Our target is an HNH domain-containing protein from the fungal class Dothideomycetes, and the sequence may be only one domain of it: MISEDEIANYEDFRDCVSELLISRLSGTAGKKKKKASKGRKNEIKSVKRPEQDQEDNDALTADLGETIEYLASEIFPSLPDDLRILSYSDIQNDAQLAGKYSVPLDSDIYEDLLQPMPLSVSDSLTSYGLLSDPTDLPRLLEPVFTSYITSRTAAPPEFAPSSRATECEICEREHLPLTYHHLIPRAVHAKVVKRGWHASWELNKVAWLCRACHSFVHRLATNEELAKEWYSIELLLERDDVQKWAVWVSKVRWKAK
Against it we set a minibinder of 63 residues, which began as: MTIQEQLKARLKKLFEENPADDKESFFQLMDDSIDILKEEFGLSQHEAYTEFFDFAEEYFEEN

Computed backbone of the complex, before any changes:
């Protein structure tokens, strides 16, 4: 049974199963599969039936979607709860979970995933010609789990570290060294998530600031205040004191040091 | 003298006694000025920075 909270994860898992089946049937190393198919056809040579070969291929192709859905629906519910709801935010907020579902999986963790799996999975894979020996099931499914975990733990694109800016994002000067500023300071990440102020995938947003502006921002507000109230450049620039600083610092000439 | 005039006089004295000719001396002067404005004139931190930069802009334009 797949709960409403698990639907997105289930669909990602099903897509990983789909990629496995398509890869195996399309024969990325496919000369061996074609030989096996042709060898099986040749072994059944009491009757040579091109129509039966096409009918078998058409039947397999026609029910491929049903096979994918069946396998995914049999495998996914057998997985641990923490894997069925796995997300990027989970591994950012839980080091033990991040270690548990680090790819490639530790062999004992992977064996624990396979232990509760219904025999119908192995039987179905054998029946569709994707598995010749039940002891090969772990090797066959390993890419499915690797792809699923990788997909579920990848940083969302809008929250990945951005390109380095060419100018300070507060004072707009271009020829000063820039450092990055965590808009939500690292020291308070745990508090922010616990209090629900930001999603965990938002915690790594940065702004590129010259050293003077970086120092100024940390003088204006505590780490908690930055995280709660001033967590974007747009918000900082709304402050009159920041605006006055930005104008002043762009005009000042310090002695070269 | 008005409170505004007292504030500016106090900051002028501090700036004259503590010349700021590099980043580190400027931040020290700023920190000291903010402390004075908060402790002696009762400003909030936001108000203190606003008054400091208004004064600093005027002071450094004339020098």
């Amino acid at each position: 049974m797949i709960s409403e909270d698990e639907i997105a994860n289930y669909e990602d898992f099903r897509d990983c199963v789909s990629e496995l089946l398509i890869s195996r049937l399309s024969g990325t190393a496919g000369k061996k599969k074609k030989k096996a198919s042709k060898g099986r056809k040749n072994e059944i040579k009491s009757v040579k039936r091109p129509e039966q070969d096409q009918e078998d291929n058409d039947a397999l192709t026609a029910d491929l979607g049903e096979t994918i859905e069946y396998l995914a629906s049999e495998i996914f519910p057998s997985l641990p709860d923490d894997l069925r709801i796995l997300s990027y935010s989970d591994i950012q907020n839980d080091a033990q979970l991040a270690g548990k579902y680090s790819v490639p999986l530790d062999s004992d963790i992977y064996e624990d995933l396979l232990q509760p799996m219904p025999l119908s999975v192995s039987d179905s894979l054998t029946s569709y010609g994707l598995l010749s020996d039940p002891t090969d099931l772990p090797r066959l499914l390993e890419p499915v789990f690797t792809s699923y975990i990788t997909s579920r733990t990848a940083a969302p694109p809008e929250f990945a570290p951005s390109s380095r800016a060419t100018e300070c994002e507060i004072c707009e000067r271009e020829h000063l060294p820039l450092t990055y500023h965590h808009l939500i300071p690292r020291a308070v990440h745990a508090k922010v998530v616990k209090r629900g102020w930001h999603a965990s995938w938002e915690l790594n947003k940065v702004a590129w600031l010259c050293r003077a502006c970086h120092s100024f921002v940390h003088r204006l507000a505590t780490n908690e205040e930055l995280a709660k109230e001033w967590y974007s450049i747009e918000l900082l620039l709304e402050r009159d004191d920041v605006q006055k600083w930005a104008v002043w610092v762009s005009k000042v000439r310090w002695k070269a040091k | 003298m008005t409170i505004q005039e007292q504030l500016k006089a106090r900051l002028k004295k501090l700036f004259e006694e503590n010349p700021a000719d590099d980043k580190e001396s400027f931040f020290q002067l700023m920190d000291d000025s903010i402390d004075i404005l908060k402790e002696e004139f009762g400003l909030s931190q936001h108000e203190a920075y606003t008054e400091f930069f208004d004064f600093a802009e005027e002071y450094f334009e004339e020098n």

The site lay mostly on target helices, with loops at its edge. Its greasy part was F216, L220, W245 and W248, with W254 close by in a loop. Around that sat a good deal of positive charge: R211, R219, K244, K251, K255 and K257. D240 and D241 supplied some negative charge.

The binder met this surface with a loop around D21 and D22 and with its second and third helices. F26, F27 and M30 on helix 2, and Y49, F53 and F60 on helix 3, faced the greasy part. D21, D31, D54 and E57 paired with target lysines and an arginine.

All structures and outcomes here were calculated, and none was measured. In each round, one or two changes were made to the current lead, and a design that came out ahead became the new lead.

The first round was K23M, at the start of helix 2, and it scored above the starting design in the prediction. K23 had touched only W254 of the target. M23 kept that contact and added R211 and A212. A likely reason is that methionine is uncharged and greasy, which suits a tryptophan better than lysine does, and it avoids placing a positive charge near R211. K23M was carried forward.

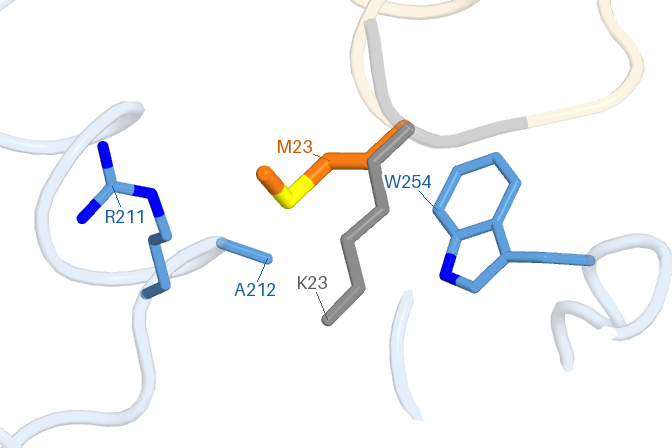
Close-up of K23M, with the old side chain in gray, the new one in orange and target residues R211, A212 and W254 in blue. Dashes in these pictures mark polar contacts in a single prediction; a bond that most other predictions lack is treated as absent in the text.

Next came D21F, in the loop before helix 2. It finished level with the current lead, which stayed in place. D21 had made a salt bridge to the target's K255 and a hydrogen bond from its own backbone to the backbone of K255. F21 had neither, and only grazed W254 and K255. Losing a salt bridge at no predicted cost suggests that this one, at the edge of the site, counted for little.

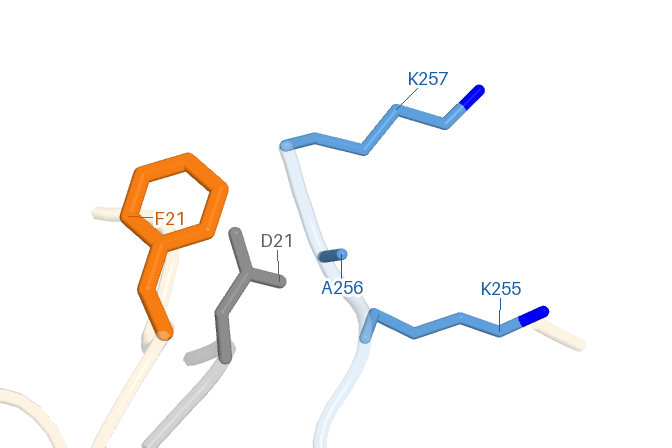
Close-up of D21F, with target residues K255, A256 and K257.

The third round took us to the middle of helix 3 with Y49Q, which came out behind in the prediction. Y49 had rested against F216, L220 and D241 of the target. For Q49 the model gave no placement we could trust, so its new contacts can't be read. The plainest inference is that glutamine, polar and without a ring, is a poor substitute beside F216 and L220. The lead kept its tyrosine.

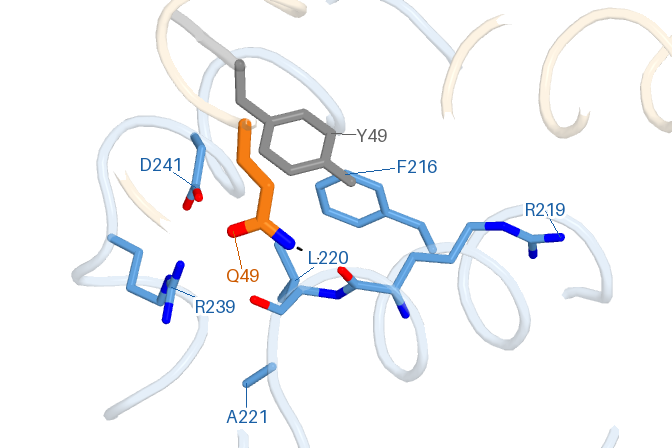
Close-up of Y49Q, with target residues F216, R219, L220, A221, R239 and D241.

F27V, on helix 2, followed, and it scored below the current lead. F27 had been among the best-connected residues in the binder, touching A212, S215, F216, R219 and W245 of the target. V27 held on to R219 alone. Nearby, M30 picked up W245, while M23 gained V249 and lost R211. Valine is smaller and has no ring, so it probably left much of this surface uncovered. The change was dropped.

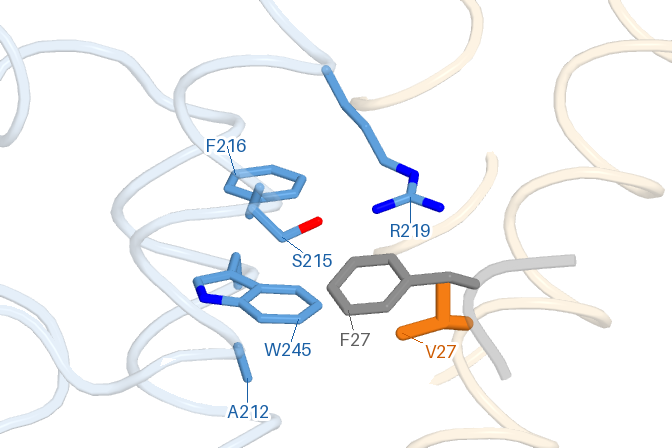
Close-up of F27V, with target residues A212, S215, F216, R219 and W245.

Then two changes arrived together, F27L on helix 2 and F53Y on helix 3. The pair fell far below the lead in the prediction. F53 had lain against F216, K244, W245 and W248, and F27 had its broad set of contacts. Neither new side chain was placed with confidence. Since the two came as a pair, the loss can't be assigned to either one, and the lead was unchanged.

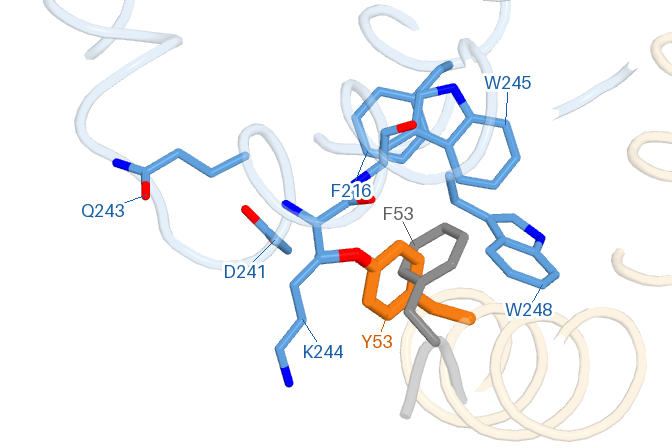
Close-up of F53Y, from the round that paired it with F27L, with target residues F216, D241, Q243, K244, W245 and W248.

Back in the loop, D22K came out even with the lead. This was a full reversal of charge, yet D22 had only brushed W254 and K257, and K22 only brushed W254 and K255. With so little contact before or after, a small effect is what one would expect. D22 stayed.

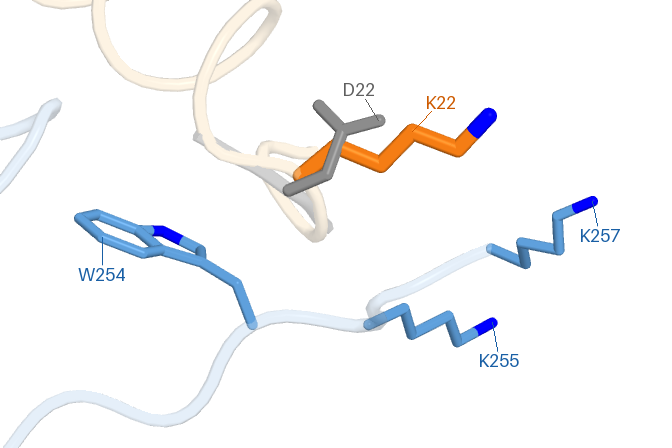
Close-up of D22K, with target residues W254, K255 and K257.

Round seven was F53L, on helix 3, and this one scored above the current lead. L53 gave up the old contact with W248, kept F216, K244 and W245, and added D241. Around it, the side chains of Q45 and Y49 each gained a hydrogen bond to the backbone of R219. Leucine is smaller than phenylalanine and still greasy, so it may have let the neighbors sit closer, though the contacts don't prove that. L53 joined M23 in the lead.

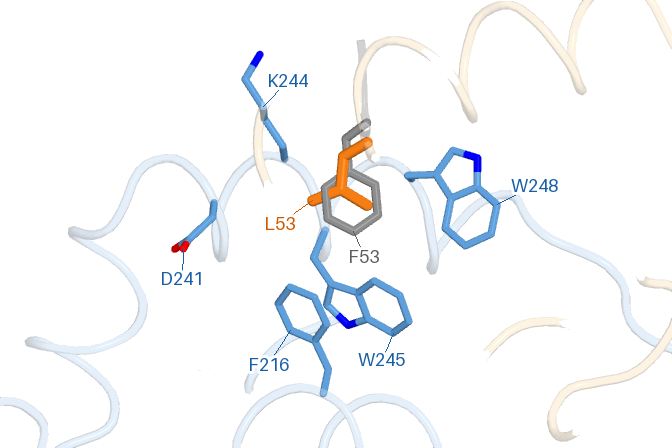
Close-up of F53L, with target residues F216, D241, K244, W245 and W248.

F27 came up again, this time as F27Y, and the result was a tie with the lead. Y27 kept A212, S215, R219 and W245, lost F216, and made a hydrogen bond to the backbone of A212. Elsewhere, D21 lost both its salt bridge and its backbone hydrogen bond to K255. Tyrosine keeps the aromatic ring that valine lacks, which may be why this swap was tolerated. The lead kept phenylalanine.

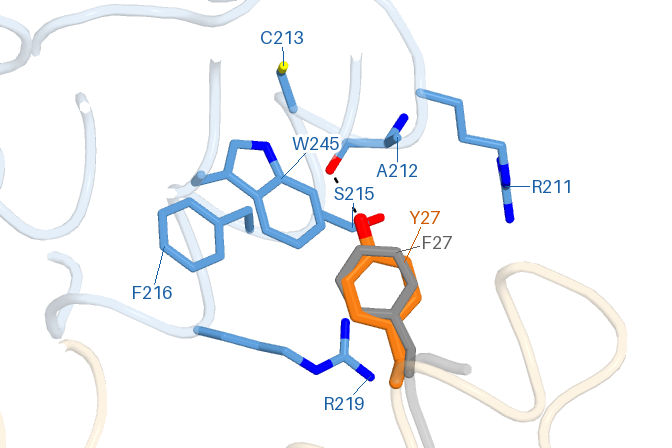
Close-up of F27Y, with target residues R211, A212, C213, S215, F216, R219 and W245.

E24Q, near the start of helix 2, made no real difference either. Neither E24 nor Q24 held a steady contact with the target, so removing the charge had little to act on. The lead stood.

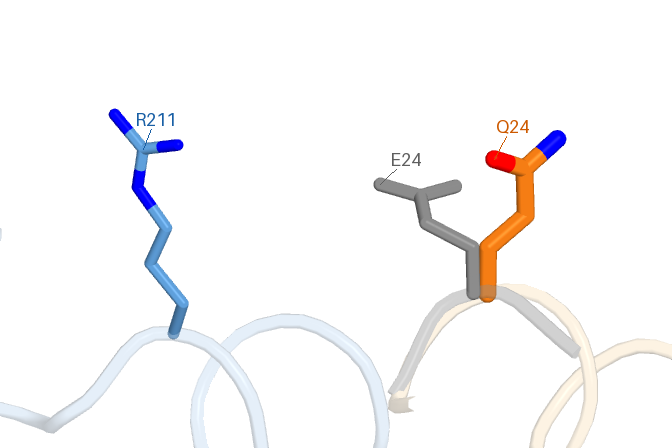
Close-up of E24Q, with target residue R211.

On helix 3, E57V also matched the current lead. In this lead E57 lay against W248, and V57 did the same. The charge went and the contact stayed, which fits a flat result.

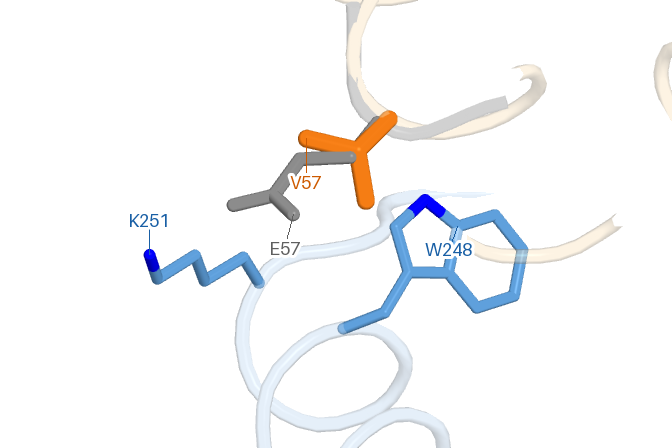
Close-up of E57V, with target residues W248 and K251.

The eleventh round again joined two changes, M23G and L53F, and it dropped far below the lead. G23 lost R211 and A212 and only skimmed W254. F53 regained W248 and lost D241. The binder shifted, and D21 lost its salt bridge and backbone hydrogen bond to K255. L53F alone would simply have restored the previous lead, which had been plainly behind rather than far behind. So some of the damage probably came from M23G, since glycine has no side chain to cover the surface.

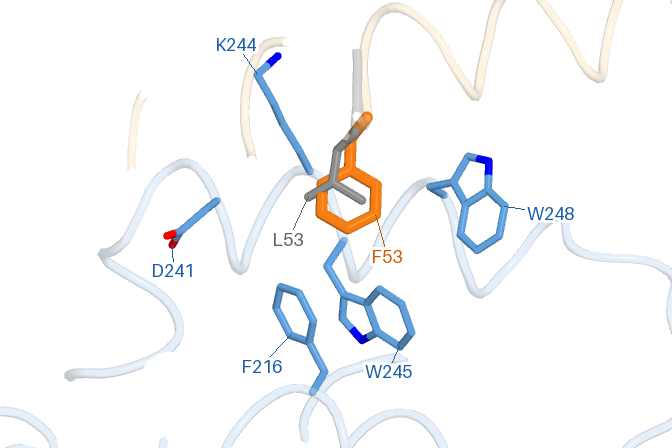
Close-up of L53F, from the round that paired it with M23G, with target residues F216, D241, K244, W245 and W248.

T50V, on helix 3, came out ahead in the prediction and became the lead. T50 had touched K244; V50 touched K244 and D241. The binder also shifted, costing Q45 its hydrogen bond to the backbone of R219 and L53 its contact with F216. Valine is greasier than threonine and may sit better against the carbon chain of K244, but the contacts alone don't settle it.

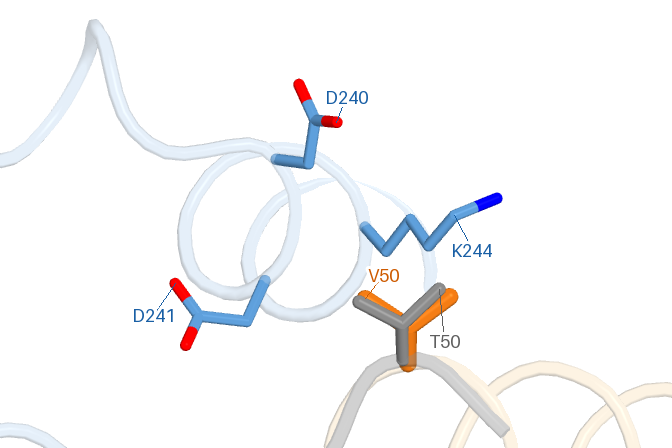
Close-up of T50V, with target residues D240, D241 and K244.

With D31K, on helix 2, the design scored below the lead. D31 had formed a salt bridge with the target's R219. K31 had no steady contact at all, even though M30 gained R219 and L53 gained D241. Here the chemistry is simple: the swap put a positive charge where the target already had one, and the two should repel. The aspartate remained.

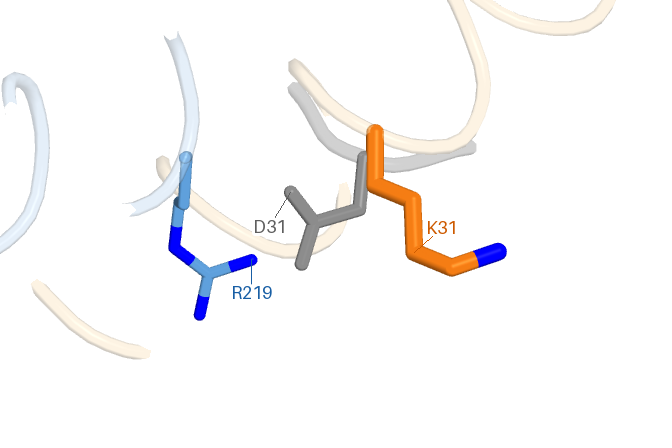
Close-up of D31K, with target residue R219.

Q45N, at the start of helix 3, ended level with the lead. The side chain of Q45 had a hydrogen bond to the backbone of L220, and N45 made the same one. Asparagine carries the same amide group on a shorter chain, so the likeness is no surprise. Q45 was retained.

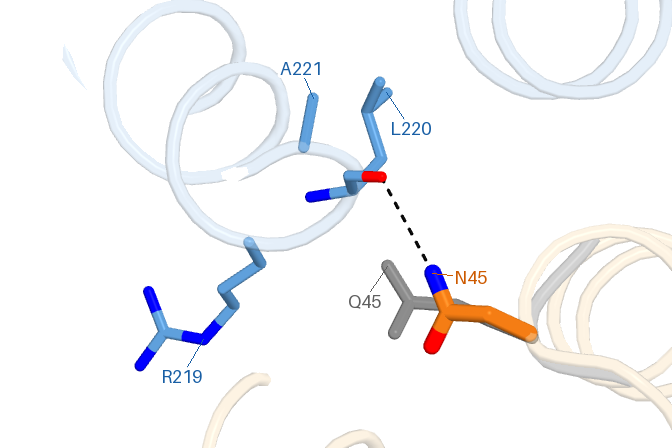
Close-up of Q45N, with target residues R219, L220 and A221.

Then F60S, near the end of helix 3, scored above the lead and replaced it. F60 had leaned on W248, while S60 hardly met it. The binder shifted, and Q45 recovered its hydrogen bond to the backbone of R219. Trading a greasy contact for a small polar residue doesn't obviously help, and the contacts don't fully explain the gain.

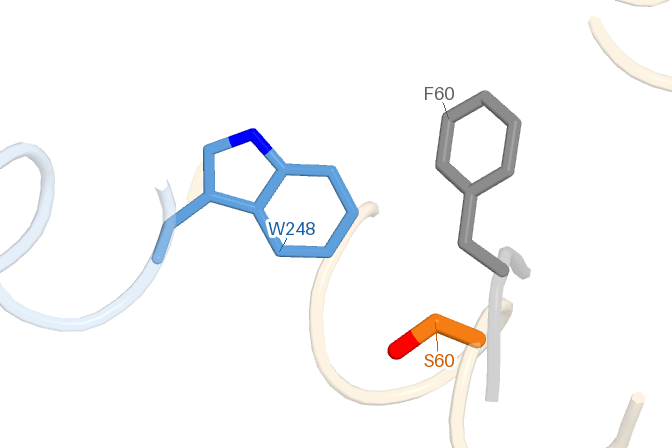
Close-up of F60S, with target residue W248.

D21 returned as D21L, and again the outcome was a draw. L21 kept the backbone hydrogen bond to K255 but lost the salt bridge, as leucine has no charge. Q45 lost its bond to the backbone of R219 as well. The lead kept D21, though this was the second time its charge had gone without a clear predicted cost.

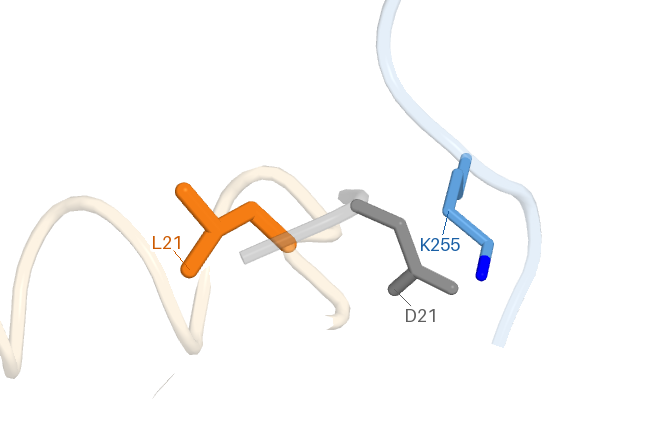
Close-up of D21L, with target residue K255.

Next, Q45H and A56V, both on helix 3, were made together, and the pair came out ahead. H45 kept the hydrogen bonds to the backbones of R219 and L220 and added contact with L220 itself. V56 touched W248, as A56 had. S60 gained a hydrogen bond to W248, and L53 met F216 again, while V50 lost D241. Histidine's ring and valine's extra bulk could each have helped, but nothing here separates them. Both went forward.

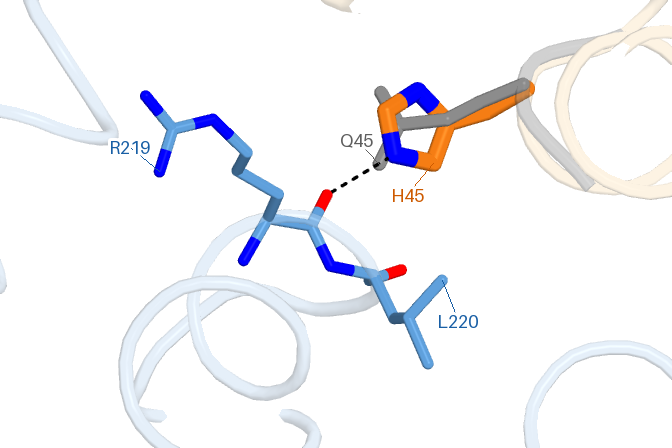
Close-up of Q45H, from the round that paired it with A56V, with the old binder laid onto the new pose and target residues R219 and L220.

The last round was E57Q, and it left the prediction about where it was. E57 had a salt bridge with K251, and Q57, being neutral, could only graze K251 and W248. Like E57V before it, this suggests that the charge at 57 added little. E57 stayed.

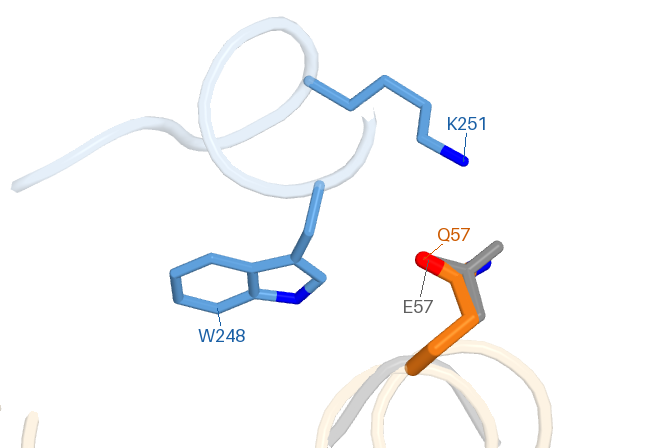
Close-up of E57Q, with target residues W248 and K251.

That left the lead from the Q45H and A56V round as the best overall, far above the starting design in the prediction. It carried K23M, Q45H, T50V, F53L, A56V and F60S: MTIQEQLKARLKKLFEENPADDMESFFQLMDDSIDILKEEFGLSHHEAYVEFLDFVEEYSEEN

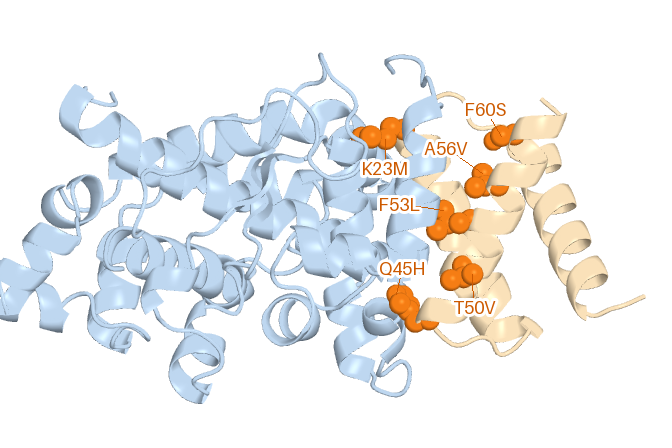
The whole final complex, with the target in pale blue, the binder in pale orange and the side chains that differ from the start as orange spheres.

So what does this target want from a binder? The predictions favor a greasy core with negative charge placed at chosen points. Position 27 needs an aromatic ring against A212, S215, R219 and W245: phenylalanine and tyrosine were level, and valine fell behind. Position 49 favors tyrosine over glutamine near F216 and L220. Position 23 favors methionine over lysine, and glycine looks like a poor choice, though it was tried only alongside another change.

On helix 3, leucine was favored over phenylalanine at 53, and valine over threonine at 50, beside K244. At 60, serine did better than phenylalanine, so more greasy bulk isn't always better. At 45, a side chain that can hydrogen-bond to the backbone of L220 seems to suit; histidine there and valine at 56 were favored only as a pair.

For charge, keep the aspartate at 31 facing R219, and avoid a lysine there. Positions 21, 22, 24 and 57 tolerated every change tried, so they are reasonable places to vary for other reasons. F26, M30, H46 and D54 also touch the target in the final model, but they were never changed, so their importance remains an open question.